A patch of greasy side chains bordered by charges poses a double problem: a binder has to bury the patch without stranding the charged groups, which give up their water when covered. This is the situation on the HPt domain-containing protein of Leeuwenhoekiella aequorea, where a mostly helical site sets isoleucines, leucines and a phenylalanine among acidic and basic residues. Our binder is a nanobody, numbered sequentially along its chain. All structures and binding effects described here come from computation rather than measurement.

The target sequence is: MITEIPDLNKIKHIAADSKDFEYELIAILKEELPLEINQYYLHLKTQDFIKCAADVHKLKHKISILNMHMSYEFAIIYEDELKLGDNKSSLHFDKILNAMSTFISKI

The starting nanobody is: EVQLVESGGGLVQPGGSLRLSCAASGYTASIRVLGWYRQAPGKGREFVAAIRGKGSTVYADSVKGRFTISRDNSKNTVYLQMNSLRAEDTAVYYCAAISWGDTITIYWGQGTQVTVSS

Predicted complex (target, then binder):
């Protein structure tokens, strides 16, 4: 499956004509995303899938702000999978998080 | 849903000051940024200033040094202190709340008129 490419179009729309405001919105992502990813993997390591589902719920907001529509729909399904005590789709979610992290590091 | 109530607009002489207020209510937990935009007649809506919950601020170049945004987190209220007002500051000023809930949403107030005129 091809990994969806993040973009800044939603952030740029909010920032309108202000580059400084665009940078401030990106700063929020750079601050929050690594912490939310680390929390998800901590809970995954201890197999606390209910807490993982809550982490995925937060992470899908970041998926949405990065305009990743297909990954957002997948995250909804994966959140439900985790609530049922299963993480069979975790490898695909890893790829989504990797794409987000890579993108955030380059901007 | 988020509701925004603005106050503080009016008529003022060049060089004068006004202080705008905006109170946010409703589902405020998902709000990441509160701010102000403005729209002059016949022009598009432009960014003025924004503030994060932790207090960091950002300003449009046209208002830096004259306007100050601040926030009272206990009241979910944002303020815009506008000093050294100029004729080109005349516009409808809109409070905005940027929410990162299930969807990204900008909530708008109804607007408050600021007129800078001799």
């Amino acid at each position: 499956m091809i990994t969806e490419i993040p973009d800044l179009n939603k952030i740029k729309h909010i920032a309108a004509d202000s580059k400084d405001f665009e940078y401030e919105l990106i700063a929020i992502l750079k601050e929050e995303l690594p912490l939310e990813i680390n929390q998800y993997y901590l809970h995954l390591k201890t197999q606390d899938f209910i807490k993982c589902a809550a982490d995925v719920h937060k992470l899908k907001h970041k998926i949405s702000i990065l305009n990743m529509h297909m990954s957002y729909e997948f995250a909804i399904i994966y959140e439900d999978e985790l609530k049922l005590g299963d993480n069979k789709s975790s490898l695909h979610f890893d790829k989504i998080l990797n794409a987000m992290s890579t993108f955030i590091s380059k901007i | 849903e988020v509701q925004l109530v603005e106050s503080g607009g009016g008529l003022v002489q060049p060089g004068g000051s006004l202080r705008l207020s905006c109170a946010a209510s409703g589902y405020t937990a998902s709000i990441r940024v509160l701010g102000w935009y403005r729209q002059a007649p016949g022009k598009g809506r432009e960014f003025v200033a924004a503030i994060r919950g932790k207090g960091s601020t950002v300003y449009a170049d046209s208002v830096k040094g004259r306007f100050t945004i601040s926030r009272d987190n206990s009241k979910n209220t944002v303020y815009l202190q506008m000093n050294s007002l100029r004729a080109e500051d005349t516009a409808v000023y809109y409070c905005a709340a940027i929410s990162w809930g299930d969807t990204i949403t900008i909530y708008w107030g109804q607007g408050t008129q600021v007129t800078v005129s001799s």

In the starting model, the nanobody's Val33, Phe47, Ala50 and Val58 gather around target Phe21. Its CDR3 loop covers target Ile14, Ile28, Leu29 and Ile65, while its Arg32, Arg52, Lys54 and Lys64 pair with acidic side chains. Each round mutates the baseline, the best design up to that point. Mutated positions always belong to the nanobody.

The first round changes Asp102 to Tyr and Ile104 to Trp, both in CDR3, after which predicted affinity is about the same. Asp102 makes a backbone hydrogen bond to target Tyr72, whereas the tyrosine only grazes that residue, His57 and His61. Trp104 keeps the isoleucine's contact with target Ile14 and Ile65 but leaves Lys10. The larger rings bring no net benefit, and the baseline stands.

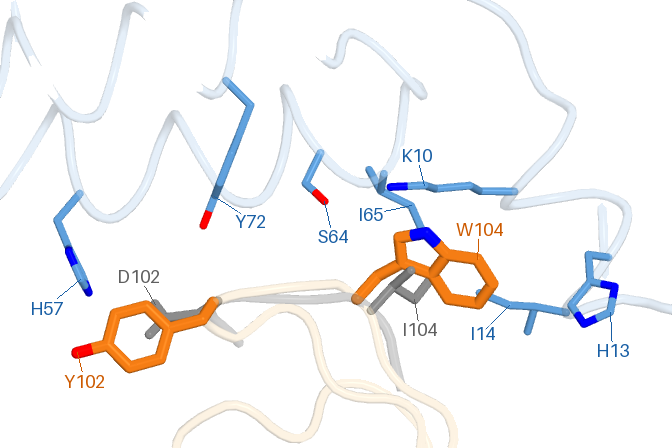
Asp102 to Tyr and Ile104 to Trp near target Lys10, Ile14, His57, Ile65 and Tyr72, with old side chains gray, new ones orange and target residues blue. Throughout, dashed lines are the polar contacts of just the one model drawn; the text goes by what most predictions agree on, which may be fewer bonds.

Val58 to Thr, in CDR2, is expected to weaken the complex greatly. Valine rests against target Asp20 and Phe21, and the variant has no reliable binding pose whose contacts we could read. Threonine has nearly the same shape, with a hydroxyl replacing a methyl, so the likely cost is polarity beside the aromatic ring. Valine stays.

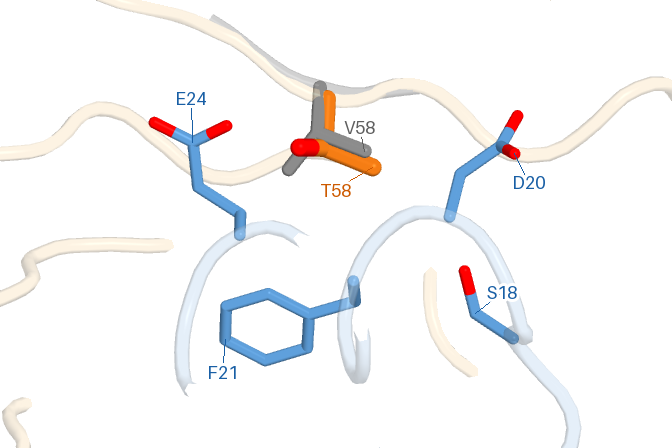
Val58 to Thr, overlaid on the baseline pose, near target Asp20, Phe21 and Glu24.

If Val58 to Asp and Ile104 to Val were made together, binding would probably be severely compromised. Again the model cannot settle on a complex. Aspartate would bring negative charge toward target Asp20, and the shorter Val104 might cover Lys10, Ile14 and Ile65 less well. The previous round makes position 58 the natural suspect, but the effects cannot be separated, and neither mutation is kept.

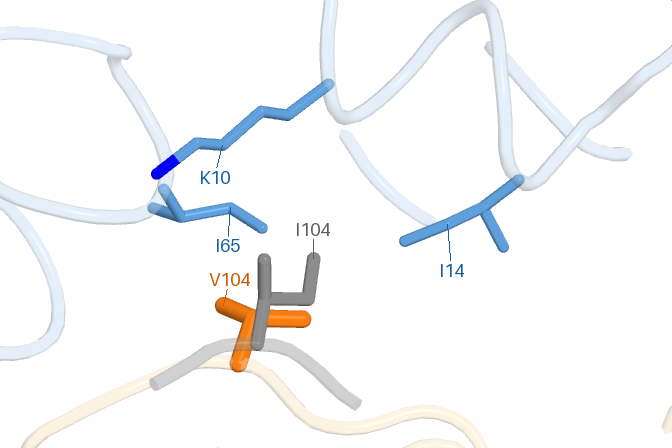
Ile104 to Val, overlaid on the baseline pose, near target Lys10, Ile14 and Ile65.

The modeled complex suggests that Arg52 to Asn, in CDR2, loosens binding. Arginine lies along target Glu24 and Ile28 and forms salt bridges to Glu24 and Glu31. Asparagine manages only a hydrogen bond to Glu24. Being short and neutral, it apparently replaces neither the reach nor the charge, so arginine remains.

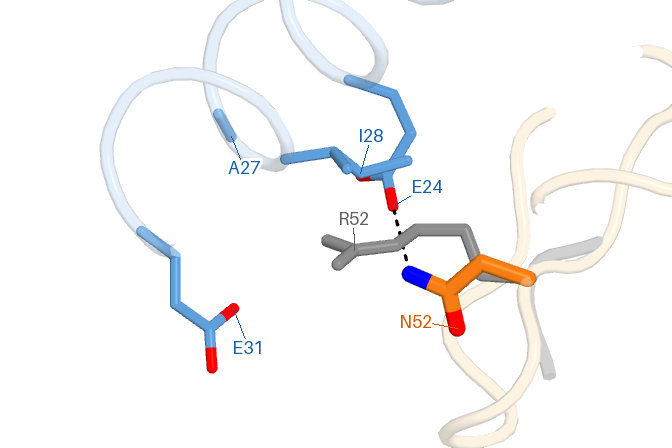
Arg52 to Asn beside target Glu24, Ile28 and Glu31.

If we introduce Tyr59 to His, also in CDR2, the prediction is roughly steady binding. Either ring merely brushes target Asp20. A side chain so peripheral probably has little to gain or lose, and the baseline is unchanged.

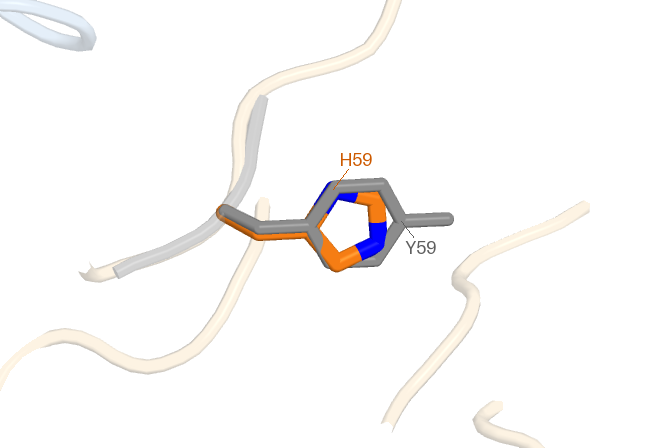
Tyr59 to His, with no target residue near enough to be drawn.

The binder is next changed by Ser56 to Ile in CDR2 and Ile98 to Val in CDR3. What follows is an enhancement of predicted binding, and both mutations enter the baseline. Position 56 trades its hydrogen bond to target Glu24 for a glancing contact, and Val98 keeps Ile14 but lets go of Phe21. Elsewhere, nanobody Arg32 settles against target Ile28 and Glu32, nanobody Asp102 hydrogen-bonds to target His61, and nanobody Lys54 loses its salt bridge to Glu31. Since both mutated positions shed contacts, the gain may come from a shift in overall fit, which neither can claim alone.

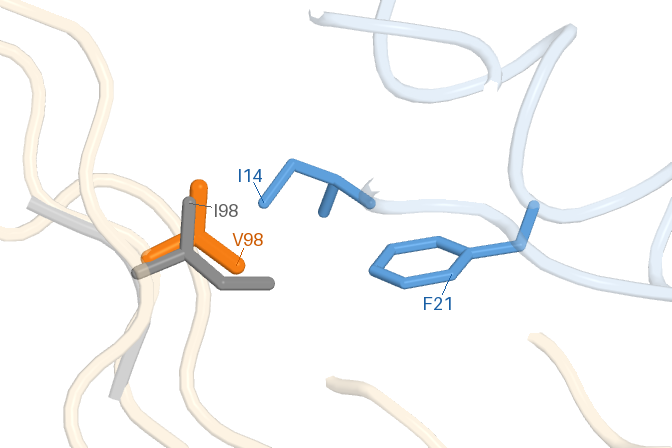
Ile98 to Val beside target Ile14 and Phe21.

After Ala50 to Leu, in CDR2, computed affinity is much lower. Leucine keeps alanine's contact with target Phe21 and extends to Glu24. However, the nanobody's Tyr37 loses its hydrogen bond to the backbone of target Ile14, and its Arg32 lies less snugly against Glu32. Although other framework contacts appear, the added bulk probably pushes the partners out of register. Alanine is retained.

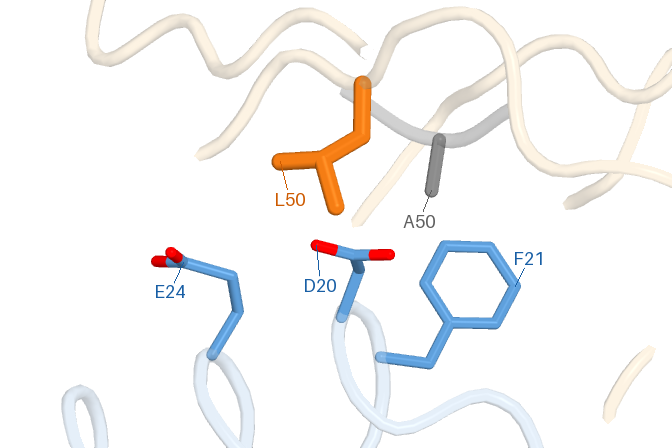
Ala50 to Leu among target Asp20, Phe21 and Glu24.

Arg32 to Glu, in CDR1, is expected to weaken the complex. Arginine leans on target Ile28 and forms a salt bridge with the target's own residue 32, a glutamate. Reversing the charge removes an unfavorable approach to target Lys62, but sets acid against acid, and nanobody Asp102 loses its hydrogen bond to His61. Repulsion in place of attraction plausibly explains the decline, and the mutation is dropped.

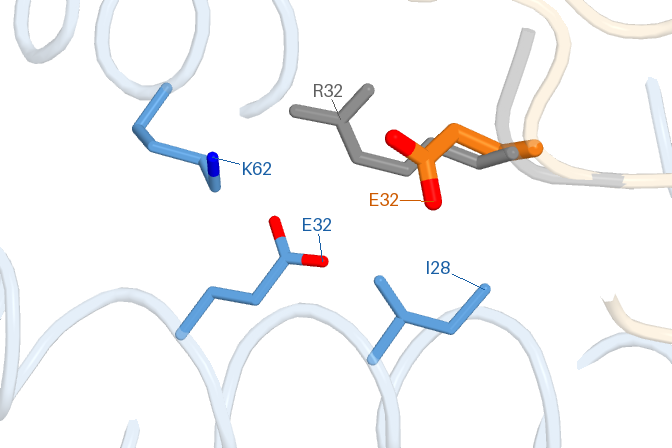
Arg32 to Glu near target Ile28, Glu32 and Lys62.

If Arg52 to Ala were combined with Thr103 to Ser in CDR3, binding would probably be badly compromised. Alanine still touches target Glu24, but the salt bridges and the Ile28 contact disappear. Ser103 gives up threonine's hydrogen bond to target Lys10 and only skims His61. The loss at 52 echoes the asparagine result, though serine may share the blame. Neither is adopted.

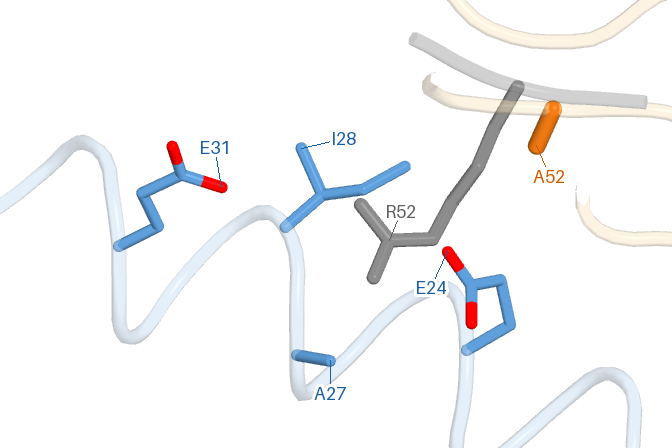
Arg52 to Ala near target Glu24, Ile28 and Glu31.

For Val58 to Glu together with Trp100 to Tyr in CDR3, the modeling suggests far looser binding and offers no dependable pose. Val58 now lies against target Asp20, Phe21 and Glu24, an unwelcoming place for another acid. Trp100 covers target Ile28, Leu29, Lys62 and Ile65. Every polar replacement at 58 has accompanied a steep fall, so this round says little about tyrosine itself. The baseline holds.

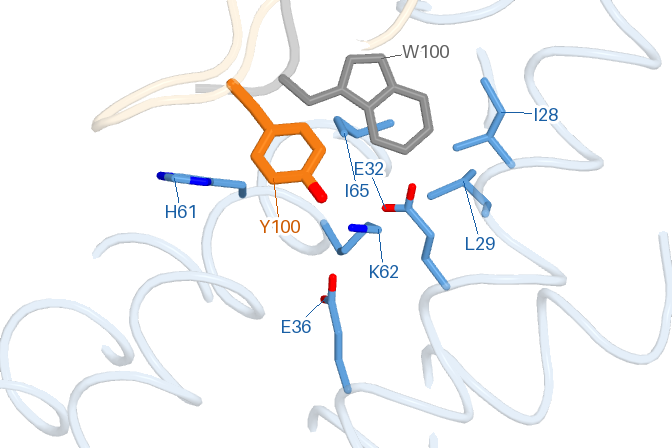
Trp100 to Tyr, overlaid on the baseline pose, near target Ile28, Leu29, Lys62 and Ile65.

If we introduce Gly101 to Val, in CDR3, we see tighter predicted binding, and valine joins the baseline. It makes only slight contact with target His61, to which glycine forms a backbone hydrogen bond. Neighboring Asp102 now bonds to that histidine through its backbone instead, and nanobody Ile104 reaches target Leu25. Valine restricts a backbone far more than glycine does, so it may help by shaping the loop.

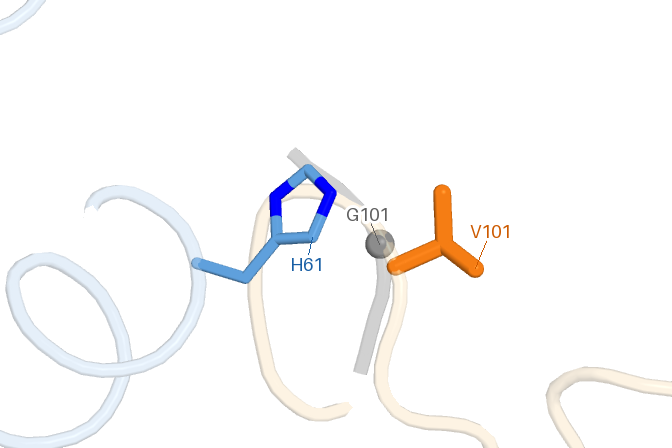
Gly101 to Val beside target His61.

The binder is changed by Arg52 to Lys and Ile56 to Leu. What follows is a large predicted impairment, with no trustworthy pose, so both are discarded. Lysine keeps the charge but lacks the broad guanidinium group with which arginine spans target Glu24 and Glu31. That is a reasonable explanation, given how lightly Ile56 touches Glu24, but leucine's part is not tested separately.

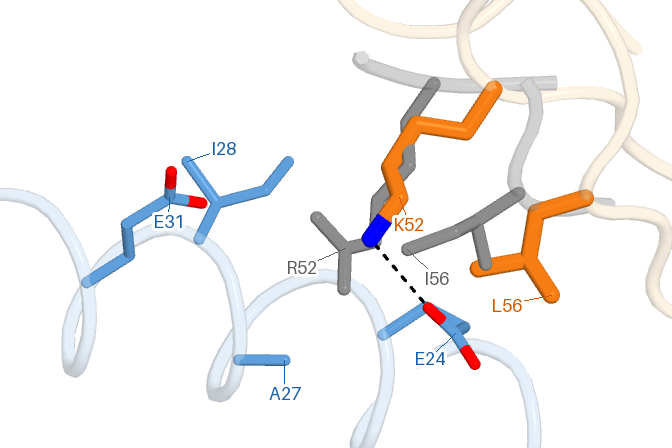
Arg52 to Lys and Ile56 to Leu near target Glu24, Ile28 and Glu31.

After Arg32 to Tyr, modeled affinity is much lower, and arginine stays. Tyrosine preserves contact with target Ile28 and Glu32, but a neutral hydrogen bond replaces the salt bridge. Lost charge cannot be the whole story, since even glutamate costs less here. The rigid ring may fit poorly, though the contacts do not show it.

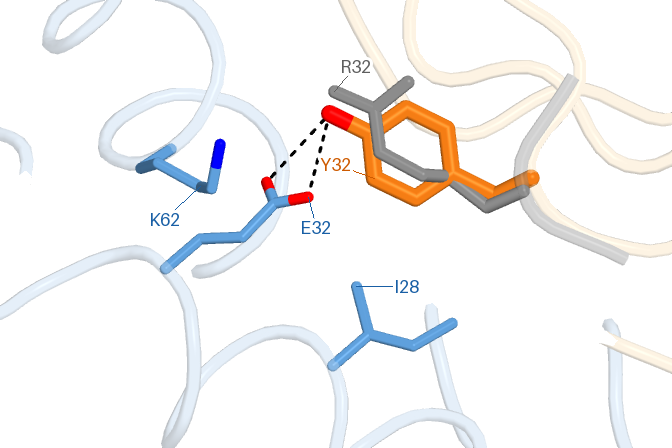
Arg32 to Tyr near target Ile28, Glu32 and Lys62.

Arg32 to Lys, paired with Trp100 to Phe, is expected to strengthen the complex, and both are carried forward. Lysine keeps the salt bridge to target Glu32, leaves Ile28 and avoids arginine's approach to the positive Lys62. Phenylalanine also leaves Lys62, adding target Leu25 to Ile28, Leu29 and Ile65 for a wholly hydrophobic set of partners. Nanobody Phe47 gains a backbone hydrogen bond to target Asp17. Both changes make chemical sense, and the credit belongs to the pair.

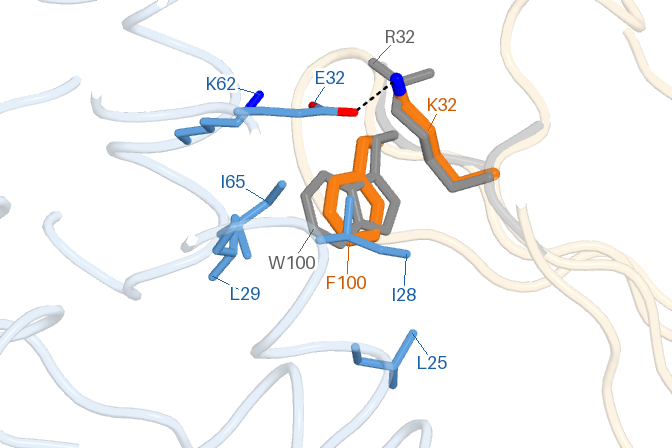
Arg32 to Lys and Trp100 to Phe among target Leu25, Ile28, Leu29, Glu32, Lys62 and Ile65.

If Val33 to Tyr were made in CDR1, binding would probably suffer. Valine touches only target Phe21, while tyrosine also reaches Leu25 and Ile28 and hydrogen-bonds to Glu24. Yet nanobody Arg52 loses its salt bridge to that same glutamate, and Phe47 loses its bond to Asp17. The new contacts seem to displace more valuable ones, so valine remains.

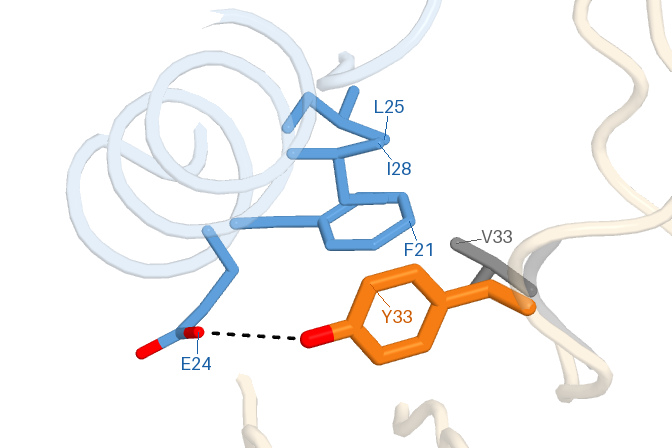
Val33 to Tyr among target Phe21, Glu24, Leu25 and Ile28.

The modeled complex suggests that Ile106 to Phe, in CDR3, loosens binding sharply. Both side chains rest on target Ile14, but with the ring present, nanobody Val98 loses that contact and Phe47 loses its bond to Asp17. Crowding around Ile14 is a possible cause, although these modest changes do not fully explain so large a drop. Isoleucine is kept.

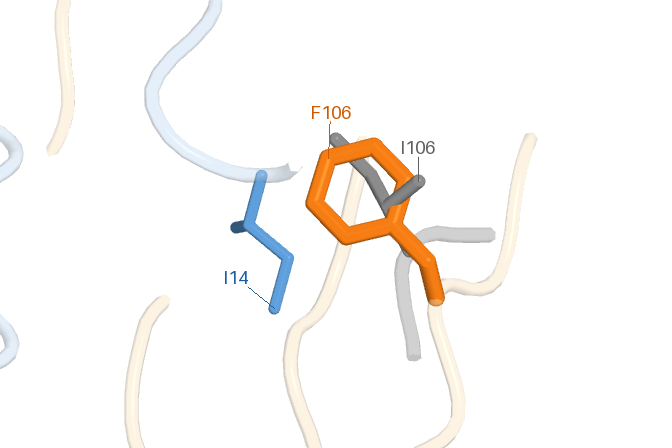
Ile106 to Phe beside target Ile14.

If we introduce Phe100 to Asn, the prediction is much looser binding. Asparagine abandons target Leu25, Ile28, Leu29 and Ile65 and touches His61 instead, while nanobody Asp102 loses a backbone hydrogen bond to target Ser64. A small amide presumably cannot bury the hydrocarbon surface that the ring covers. Phenylalanine stays.

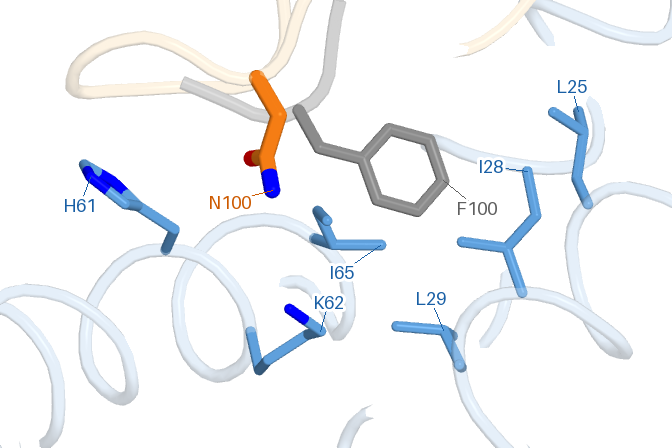
Phe100 to Asn near target Leu25, Ile28, Leu29, His61 and Ile65.

The binder is changed by Lys32 to Asn. What follows is an impairment of predicted binding, so lysine is retained. The salt bridge to target Glu32 gives way to faint contact with that residue and Ile28, and backbone bonds to target Asp17 and Ser64 also lapse. Taken with glutamate and tyrosine, this points to a preference for a long, flexible cation.

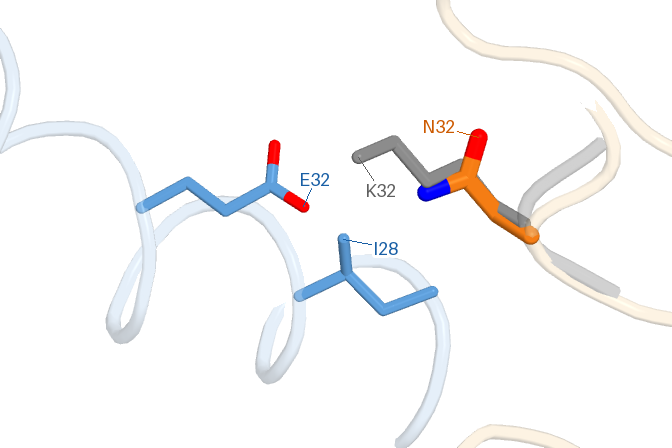
Lys32 to Asn near target Ile28 and Glu32.

The best design overall carries Arg32 to Lys, Ser56 to Ile, Ile98 to Val, Trp100 to Phe and Gly101 to Val. It is predicted to bind far better than the starting nanobody, with a confidently modeled interface.

Its sequence is: EVQLVESGGGLVQPGGSLRLSCAASGYTASIKVLGWYRQAPGKGREFVAAIRGKGITVYADSVKGRFTISRDNSKNTVYLQMNSLRAEDTAVYYCAAVSFVDTITIYWGQGTQVTVSS

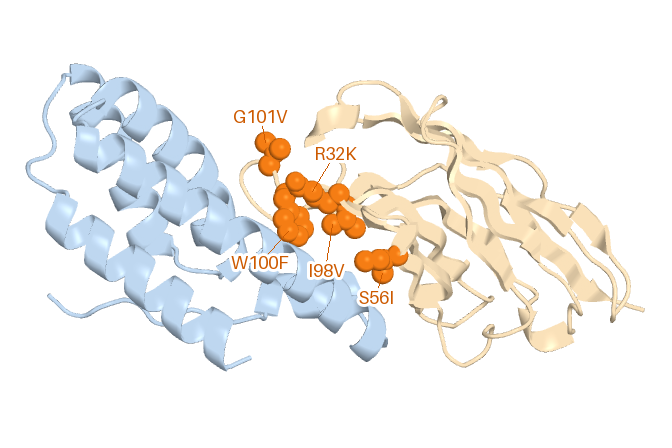
The final complex, with the target pale blue, the nanobody pale orange and the side chains that differ from the start as orange spheres.

For this target, the predictions favor closely fitted hydrophobic side chains with positive charges alongside. Target Phe21 is best served by small nonpolar residues, the nanobody's Val33, Ala50 and Val58, next to framework Phe47. The patch of target Leu25, Ile28, Leu29 and Ile65 suits an aromatic ring at nanobody position 100, phenylalanine in the best design. Target Ile14 is covered by aliphatic residues at 98, 104 and 106, and valine is preferred to glycine at 101, probably for loop shape.

Along the acidic border, the models favor nanobody Arg52 facing target Glu24 and Glu31, and a cation at position 32 facing target Glu32. They argue against polar or acidic residues at 58, a small polar residue at 100, loss of charge at 32 or 52, and extra bulk at 33, 50 or 106, where a larger side chain appears to disturb more than it adds.